Q: An aspartate sits just past a short helix on the target, a pyridoxamine 5'-phosphate oxidase family protein from Georgenia yuyongxinii (possibly one domain of it). How does the starting nanobody meet this site?

Target sequence: MSIKVEVAELGAAMAEHDFAYLLSPGQERPHVVALVPRLVGGELVLDSPGRSALALAGDHPAVTLVFPPRQASGFTLIVDGVVRAVDAESDSSGVPTLTVVPAHAILHRPAVRTS

Starting nanobody: QVQLVESGGGLVQPGGSLRLSCAASGFTSKLVQRAWFRQAPGKEREGVSWLNALSGSTTYVDSVKDRFTISRHNANNTVYLQMNMLKPEDTAIYYCAAARILYPPKPPENFDYWGQGTQVTVSS

Co-folded model of the target and the binder:
């Protein structure tokens, strides 16, 4: 079951989640790291995503963020986006950052059989 | 606070080779992108080759692919452009460039630091 989330509603959807996995395209398998995205001016700012995620972001800017539900019955928030910027050390934050422009978002949960 | 200095330009016959160097100094630990651009007379500055300083991956404009190789030597923070099978149309001023922030795509306006340029002339 999937429900579209408009980009303008992304902040409200994210408020129901604690963290996300950043999925970066790799050679054979995606690279996955857990982090807490910040929504700043309609963009997702990812602080300290790790060296591998930073390196992959420039070569493969299409990424996905997967916010697991807090509760087993809840929805997973899945956000597809494009890396707009890779900063090895942000002047404002002092840490490496990725900035991601969200393009598409859904709330998703596994289909269940009703009896 | 970052300076780039190119060297290695010159005059060469068609089919010849040159190796350009771009030495970087200053606060180079923040550089995420290195690149070579060129500008021929009467033309706009165009990208030639790009090196992702974080991944080491390289890309090239189609007209130089398989003839030019971008590389780096981390110990002295120098980036090279090996140019083989040179053609008269490769005649241009070559500039090295670097950026603190990688912005895909990679046009000239996304680069913070530029060298002075070095002339490459391919003439029979």
């Amino acid at each position: 079951m999937s429900i579209k989330v408009e980009v303008a509603e992304l902040g409200a959807a994210m408020a129901e989640h604690d963290f996300a996995y950043l999925l970066s395209p790799g050679q054979e398998r995606p690279h996955v790291v857990a982090l807490v995205p910040r929504l700043v001016g309609g963009e997702l700012v990812l602080d300290s995503p790790g060296r591998s995620a930073l390196a992959l972001a420039g070569d493969h800017p299409a990424v996905t963020l997967v916010f697991p539900p807090r509760q087993a019955s809840g929805f997973t928030l899945i956000v597809d986006g494009v890396v707009r910027a890779v900063d090895a050390e942000s002047d404002s934050s002092g840490v490496p950052t990725l900035t991601v422009v969200p393009a598409h978002a859904i709330l998703h949960r596994p289909a269940v059989r009703t009896s | 606070q970052v300076q780039l200095v190119e060297s290695g330009g010159g005059l060469v016959q068609p089919g010849g080779s040159l190796r350009l160097s771009c030495a970087a100094s200053g606060f180079t630990s923040k550089l995420v992108q290195r690149a070579w651009f060129r500008q021929a007379p009467g033309k706009e500055r165009e990208g030639v080759s790009w090196l992702n300083a974080l991944s080491g991956s390289t890309t090239y404009v189609d007209s130089v692919k398989d003839r030019f190789t971008i590389s780096r030597h981390n110990a002295n923070n120098t980036v090279y452009l090996q140019m083989n099978m040179l053609k008269p149309e490769d005649t241009a001023i070559y500039y090295c460039a670097a950026a603190r922030i990688l912005y895909p795509p990679k046009p000239p306006e996304n680069f913070d630091y530029w060298g002075q340029g070095t002339q490459v002339t391919v003439s029979s």

A: All structures here are models, and the effects on binding are computed estimates that no experiment has tested. Numbering runs sequentially along each chain, with no antibody scheme. The aspartate is target D59, which accepts hydrogen bonds from the nanobody's N52, S55 and S57 in CDR2. CDR3 lies along the target strand from V83 to D87, and CDR1 reaches the loop beyond it.

Q: What does the nanobody change I101→M do?

A: Predicted binding is sharply reduced. I101, in CDR3, rests against target A85 and D87, and with methionine no reliable binding pose emerges. A longer, more flexible chain may suit this spot less well than branched isoleucine.

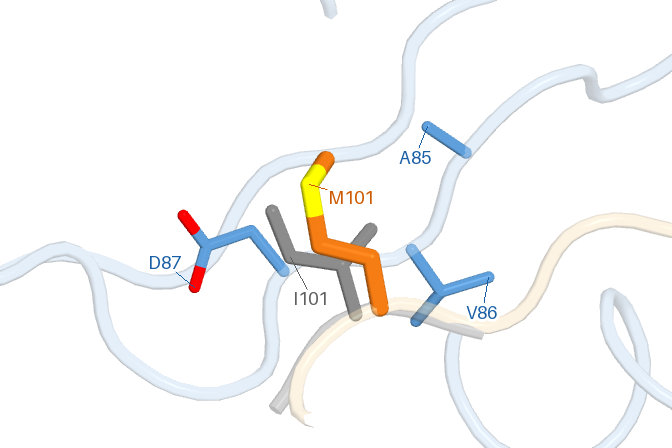
I101→M beside target A85, V86 and D87, with the old side chain gray, the new one orange and target residues blue. Only one of the repeated predictions is pictured each time, with dashes for its possible hydrogen bonds; the discussion ignores those that don't recur across predictions.

Q: And S55→N + P104→R?

A: The predicted effect is strongly negative. S55 originally touches target A55 and hydrogen-bonds to D59, while P104 in CDR3 only grazes target G58, P61, V83 and R84. The variant cannot be placed with confidence. Asparagine may crowd the serine's site, or arginine may be repelled by target R84.

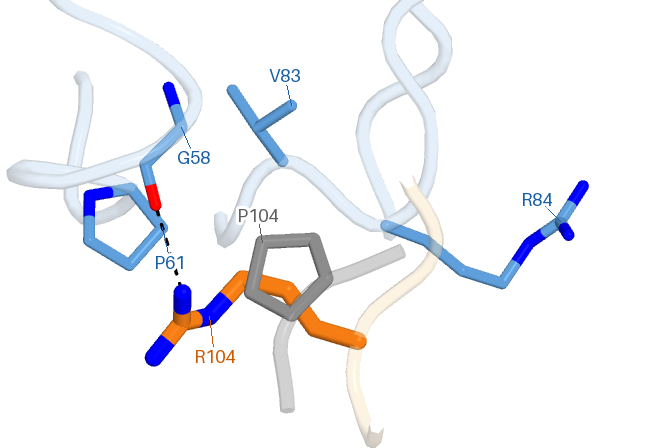
P104→R with target G58, P61, V83 and R84.

Q: How does S55→D + L102→Y fare?

A: Predicted binding is greatly reduced, and the pose is uncertain. Aspartate would put a negative charge beside target D59, where serine offered a hydrogen bond. Tyrosine adds bulk in CDR3, where L102 lies against target G58 and V86 and pairs with V86 backbone to backbone. Either could be responsible.

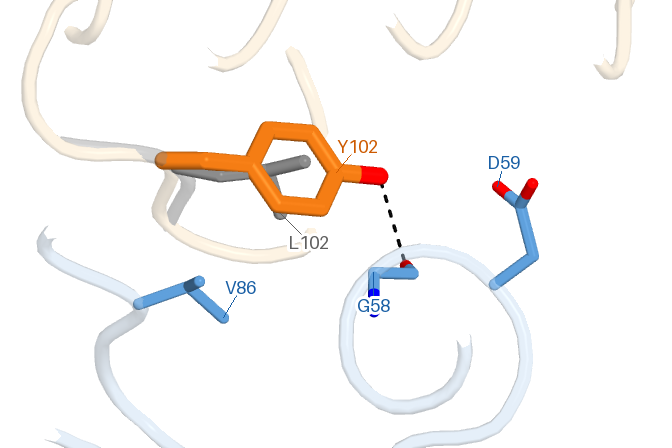
L102→Y with target G58, D59 and V86.

Q: What about P104→I alone?

A: The predicted effect is positive, making this variant the running best. Where proline only brushed target G58, P61, V83 and R84, isoleucine packs against them and forms a backbone hydrogen bond with R84. Proline has no backbone NH to donate, so the gain plausibly combines strand pairing with better packing. It comes despite the nanobody's V32 loosening from target A88, and I101 from target A85.

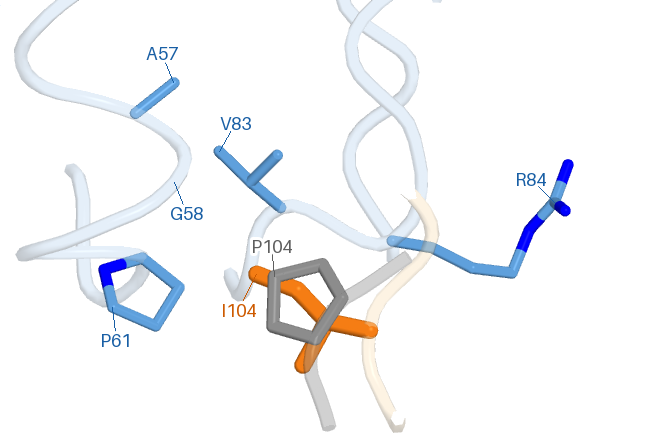
P104→I with target A57, G58, P61, V83 and R84.

Q: Building on that, what does N52→Q + L102→D do?

A: It has a large negative predicted effect. The longer glutamine loses N52's hydrogen bond to target D59 and only skims target G58 and V86. D102 keeps the backbone bond to V86 but gives up leucine's packing, leaving a charge at a nonpolar spot. Both losses could contribute.

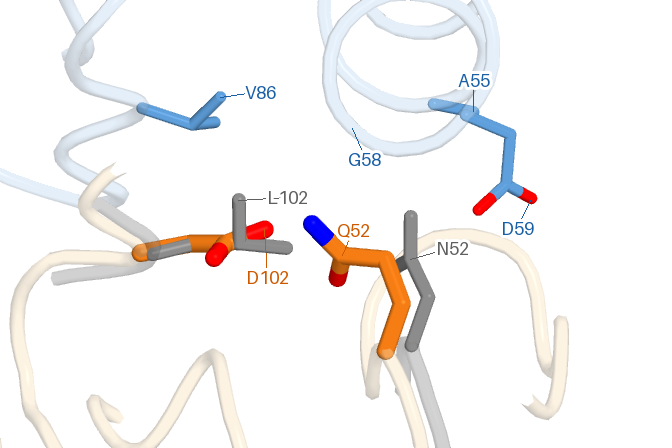
N52→Q + L102→D with target A55, G58, D59 and V86.

Q: What happens with K30→R + I104→P?

A: Predicted binding is reduced. In CDR1, K30's salt bridge to target E89 gives way to an arginine that bridges to D91, touches E89 and bonds to its backbone. The nanobody's V32 and I101 also regain their earlier packing. But proline holds only target P61 and loses the backbone bond to R84, which probably outweighs those additions.

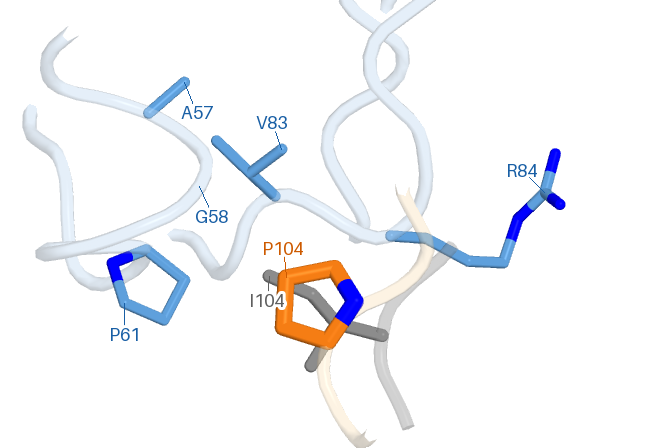
I104→P with target A57, G58, P61, V83 and R84.

Q: And N52→H?

A: This single change leaves predicted binding sharply reduced. N52 hydrogen-bonds to target D59, and with histidine there is no dependable pose. Histidine can donate a hydrogen bond too, so the size and geometry of asparagine's amide seem to matter.

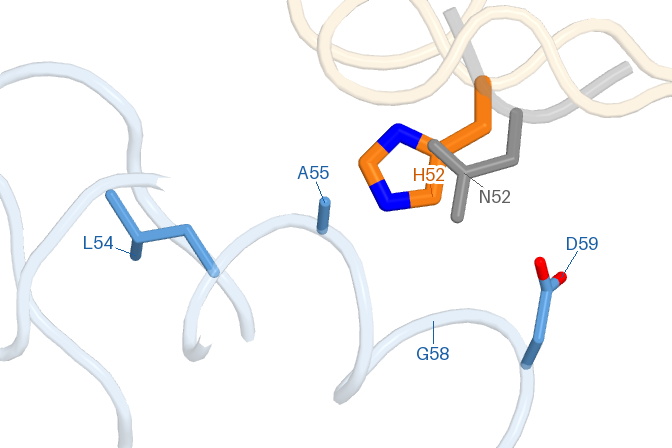
N52→H with target L54, A55, G58 and D59.

Q: What comes of L102→F + I104→G?

A: The predicted effect is negative. F102 still lies against target G58 and V86, but the backbone bond to V86 is gone. G104 makes no lasting contact, giving up both isoleucine's packing and its bond to target R84. CDR3 thus appears to lose its pairing with the strand, though the cost cannot be split between the changes.

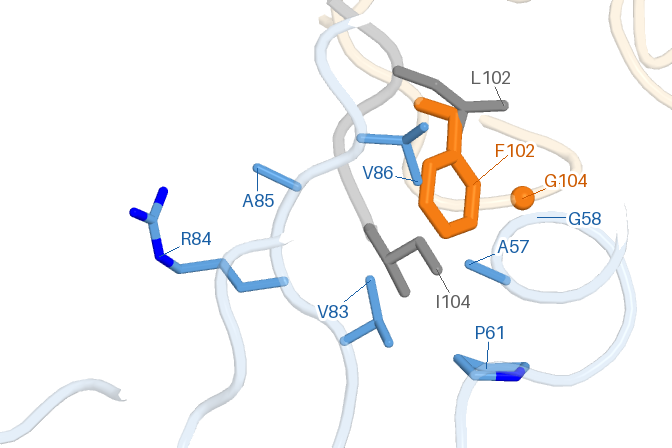
L102→F + I104→G with target A57, G58, P61 and V83 through V86.

Q: How about V32→S + A53→G?

A: Predicted binding is improved, and this becomes the running best. In CDR1, V32 grazes target V86 and A88, and serine grazes just A88. Position 53 in CDR2 has no stable contact before or after. Elsewhere, the nanobody's R100 trades its salt bridge with target D91 for one with D87 and bonds to the E89 backbone, while nanobody L54 leaves target L54. The smaller residues may let the loops settle differently, but their own contacts do not explain the gain.

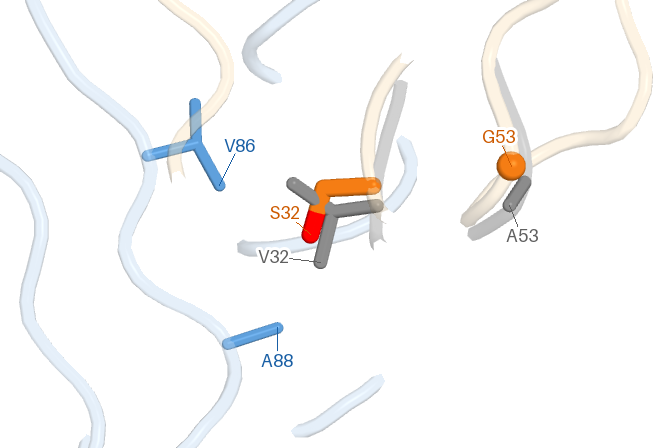
V32→S + A53→G with target V86 and A88.

Q: What does P107→A do?

A: Predicted binding is essentially unchanged, and the running best stays. Neither residue at this CDR3 position holds a contact with the target. The nanobody's I104 loses packing on target G58 and V83, with little apparent consequence.

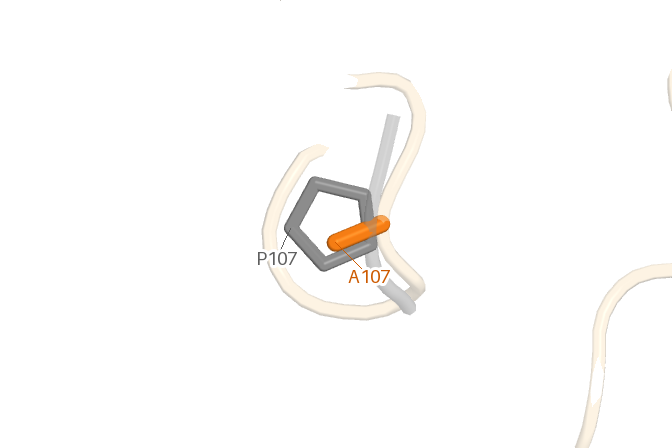
P107→A, with no target residue near enough to be drawn.

Q: And I101→T + P105→D?

A: Predicted binding is reduced. Threonine keeps isoleucine's contact with target D87, adds a hydrogen bond to it and touches A85, while position 105 stays off the target. The nanobody's S32 gains a bond to the target A88 backbone. However, R100 switches from target D87 back to D91, L102 leaves target G58 and I104 leaves target V83. The new bonds may not repay a less well seated CDR3.

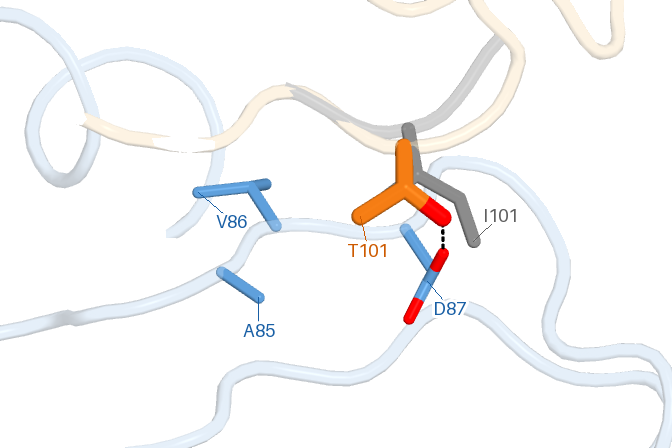
I101→T with target A85, V86 and D87.

Q: What about Y103→N + I104→V?

A: The predicted effect is strongly negative. Y103 in CDR3 covers target A85, whereas asparagine hardly reaches A85 or R84. Valine retains the backbone bond to target R84 and packs against P61, V83 and R84, but misses G58. Losing the aromatic ring is a plausible cause, though it is not isolated.

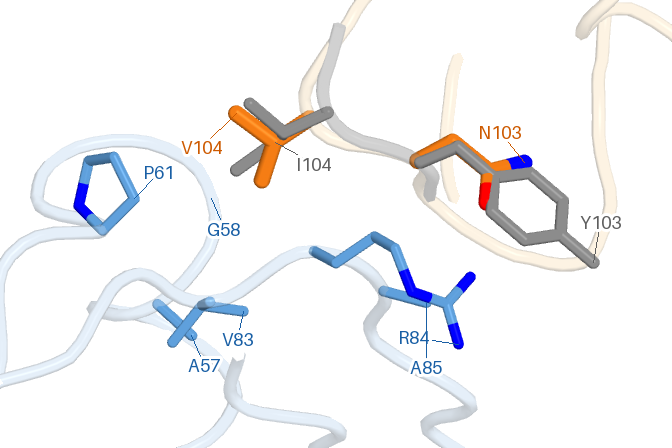
Y103→N + I104→V with target A57, G58, P61, V83, R84 and A85.

Q: How does L54→F + S55→V turn out?

A: Predicted binding is greatly reduced. In CDR2, phenylalanine keeps leucine's contact with target A88 and adds V86. Valine still touches target A55 but has no hydroxyl to bond with D59. Leaving that carboxylate short of a partner may cost more than the ring supplies.

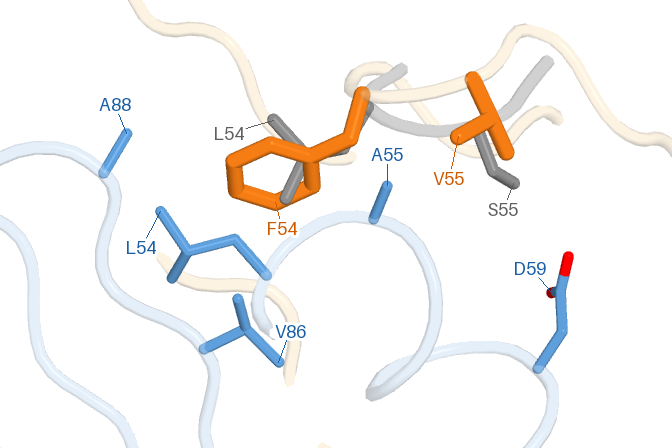
L54→F + S55→V with target L54, A55, D59, V86 and A88.

Q: And S55→R?

A: The predicted effect is negative. Arginine keeps the contact with target A55 and replaces serine's hydrogen bond to D59 with a salt bridge. The nanobody's N52 gains a bond to the target A55 backbone, while R100 loses its bond to target E89. Even with a complementary charge, a long, flexible chain seems to suit this spot less than a compact hydroxyl.

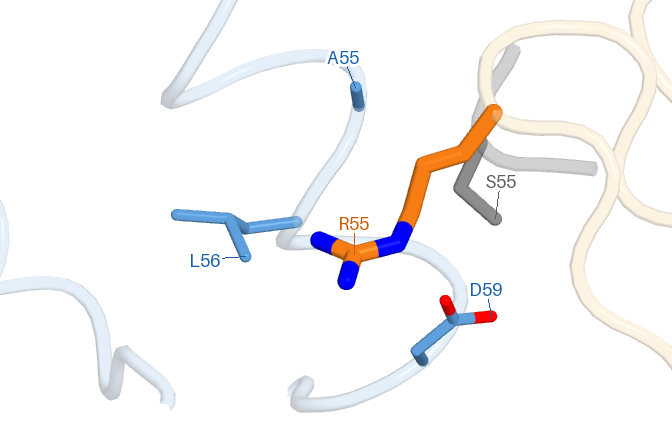
S55→R with target A55, L56 and D59.

Q: What does S57→N + I104→S do?

A: It leaves predicted binding far lower. N57 preserves serine's hydrogen bond to target D59 and also packs against it. S104 keeps the backbone bond to target R84 but loses isoleucine's packing on G58, P61 and V83. That suggests the backbone bond is insufficient without side-chain bulk, although asparagine may share the blame.

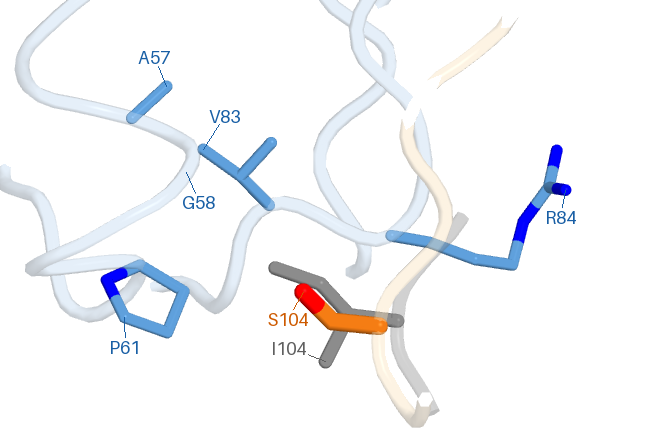
I104→S with target A57, G58, P61, V83 and R84.

Q: What about S55→M + R100→Y?

A: The predicted effect is large and negative, with no trustworthy pose. Methionine lacks the hydroxyl that S55 offers target D59. Tyrosine lacks the charge behind R100's salt bridge to target D87, and replaces a side chain that also bonds to the E89 backbone. Both acidic spots would lose a partner at once.

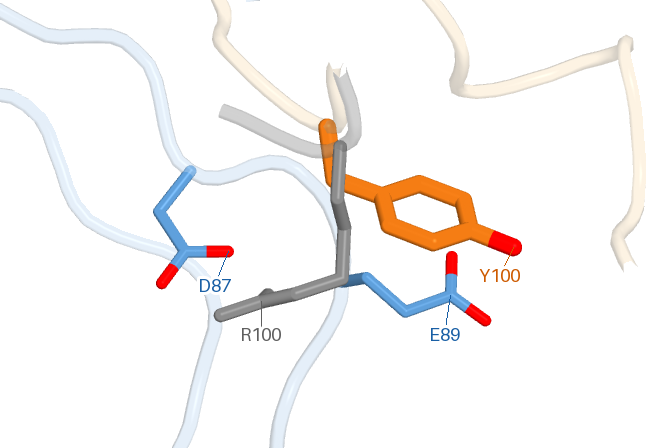
R100→Y with target D87 and E89, the variant laid onto the earlier design's pose.

Q: And K30→N + L54→T?

A: Predicted binding is sharply reduced. K30 only brushes target E89, whereas asparagine packs against it and hydrogen-bonds to S90 and D91. Nanobody position 54 shifts from target A88 to target L54 and A55. R100 swaps its bond to the target E89 backbone for a salt bridge with E89, and I101 regains target A85. These contacts do not explain so large a drop.

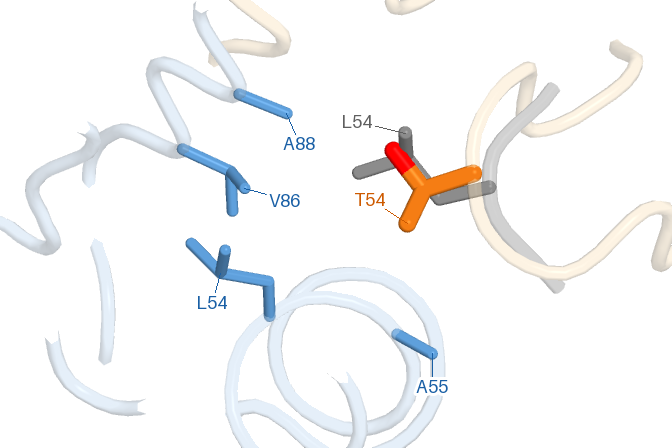
L54→T with target L54, A55, V86 and A88.

Q: What happens with Q33→A + I104→W?

A: Predicted binding is improved, giving a new running best. Position 33 in CDR1 has no lasting target contact either way. Tryptophan keeps isoleucine's packing on target G58, P61 and V83 and the backbone bond to R84. It also reaches D59 and hydrogen-bonds to the A57 backbone, presumably through its ring NH. The nanobody's N52 gains a bond to the target A55 backbone and contact with G58, and nanobody L54 returns to target L54, though R100 loses its bond to target E89. Tryptophan is the likelier contributor, but an indirect effect of alanine remains possible.

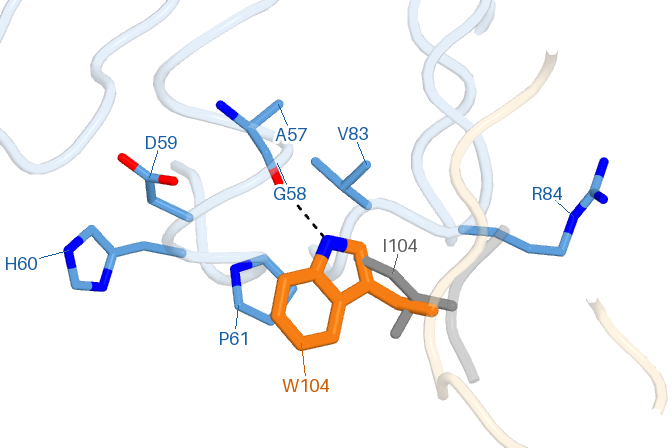
I104→W with target A57, G58, D59, H60, P61, V83 and R84.

Q: Which design is best overall?

A: The one carrying V32→S + Q33→A + A53→G + P104→W relative to the start. Its predicted binding is greatly improved, and its interface is modelled with confidence.

Final nanobody: QVQLVESGGGLVQPGGSLRLSCAASGFTSKLSARAWFRQAPGKEREGVSWLNGLSGSTTYVDSVKDRFTISRHNANNTVYLQMNMLKPEDTAIYYCAAARILYWPKPPENFDYWGQGTQVTVSS

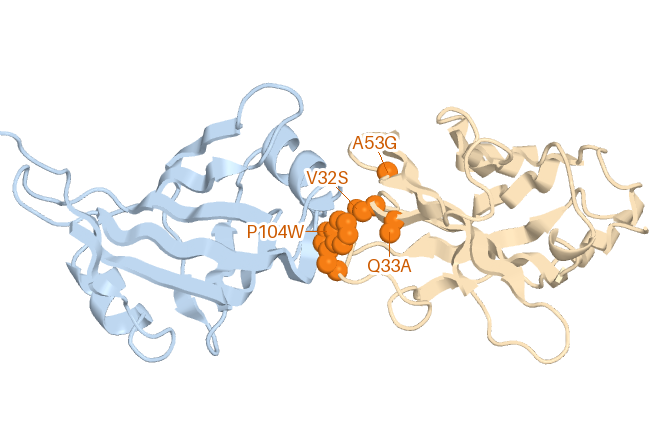
The whole final complex, with the target pale blue, the nanobody pale orange and side chains that differ from the start as orange spheres.

Q: What does this target want from a binder?

A: The predictions favor compact hydrogen-bond donors around target D59, here the nanobody's N52, S55 and S57. They also favor a CDR3 that pairs with the target strand, through the backbone of position 102 at V86 and position 104 at R84. Position 104 does best with a large, mostly nonpolar side chain covering target G58, P61 and V83, ideally one that can also bond to the A57 backbone.

The rest of the favored CDR3 has R100 at target D87, I101 packed beside it, L102 against target G58 and V86, and Y103 over target A85. In CDR2, nanobody L54 covers target L54, A55 and A88. Small residues at nanobody positions 32, 33 and 53 accompany the gains, without individual credit.

The predictions argue against enlarging nanobody positions 52 or 55, methionine at 101, and proline or very small residues at 104, though much of that evidence comes from paired changes. Extra hydrogen bonds and salt bridges do not by themselves improve predicted binding.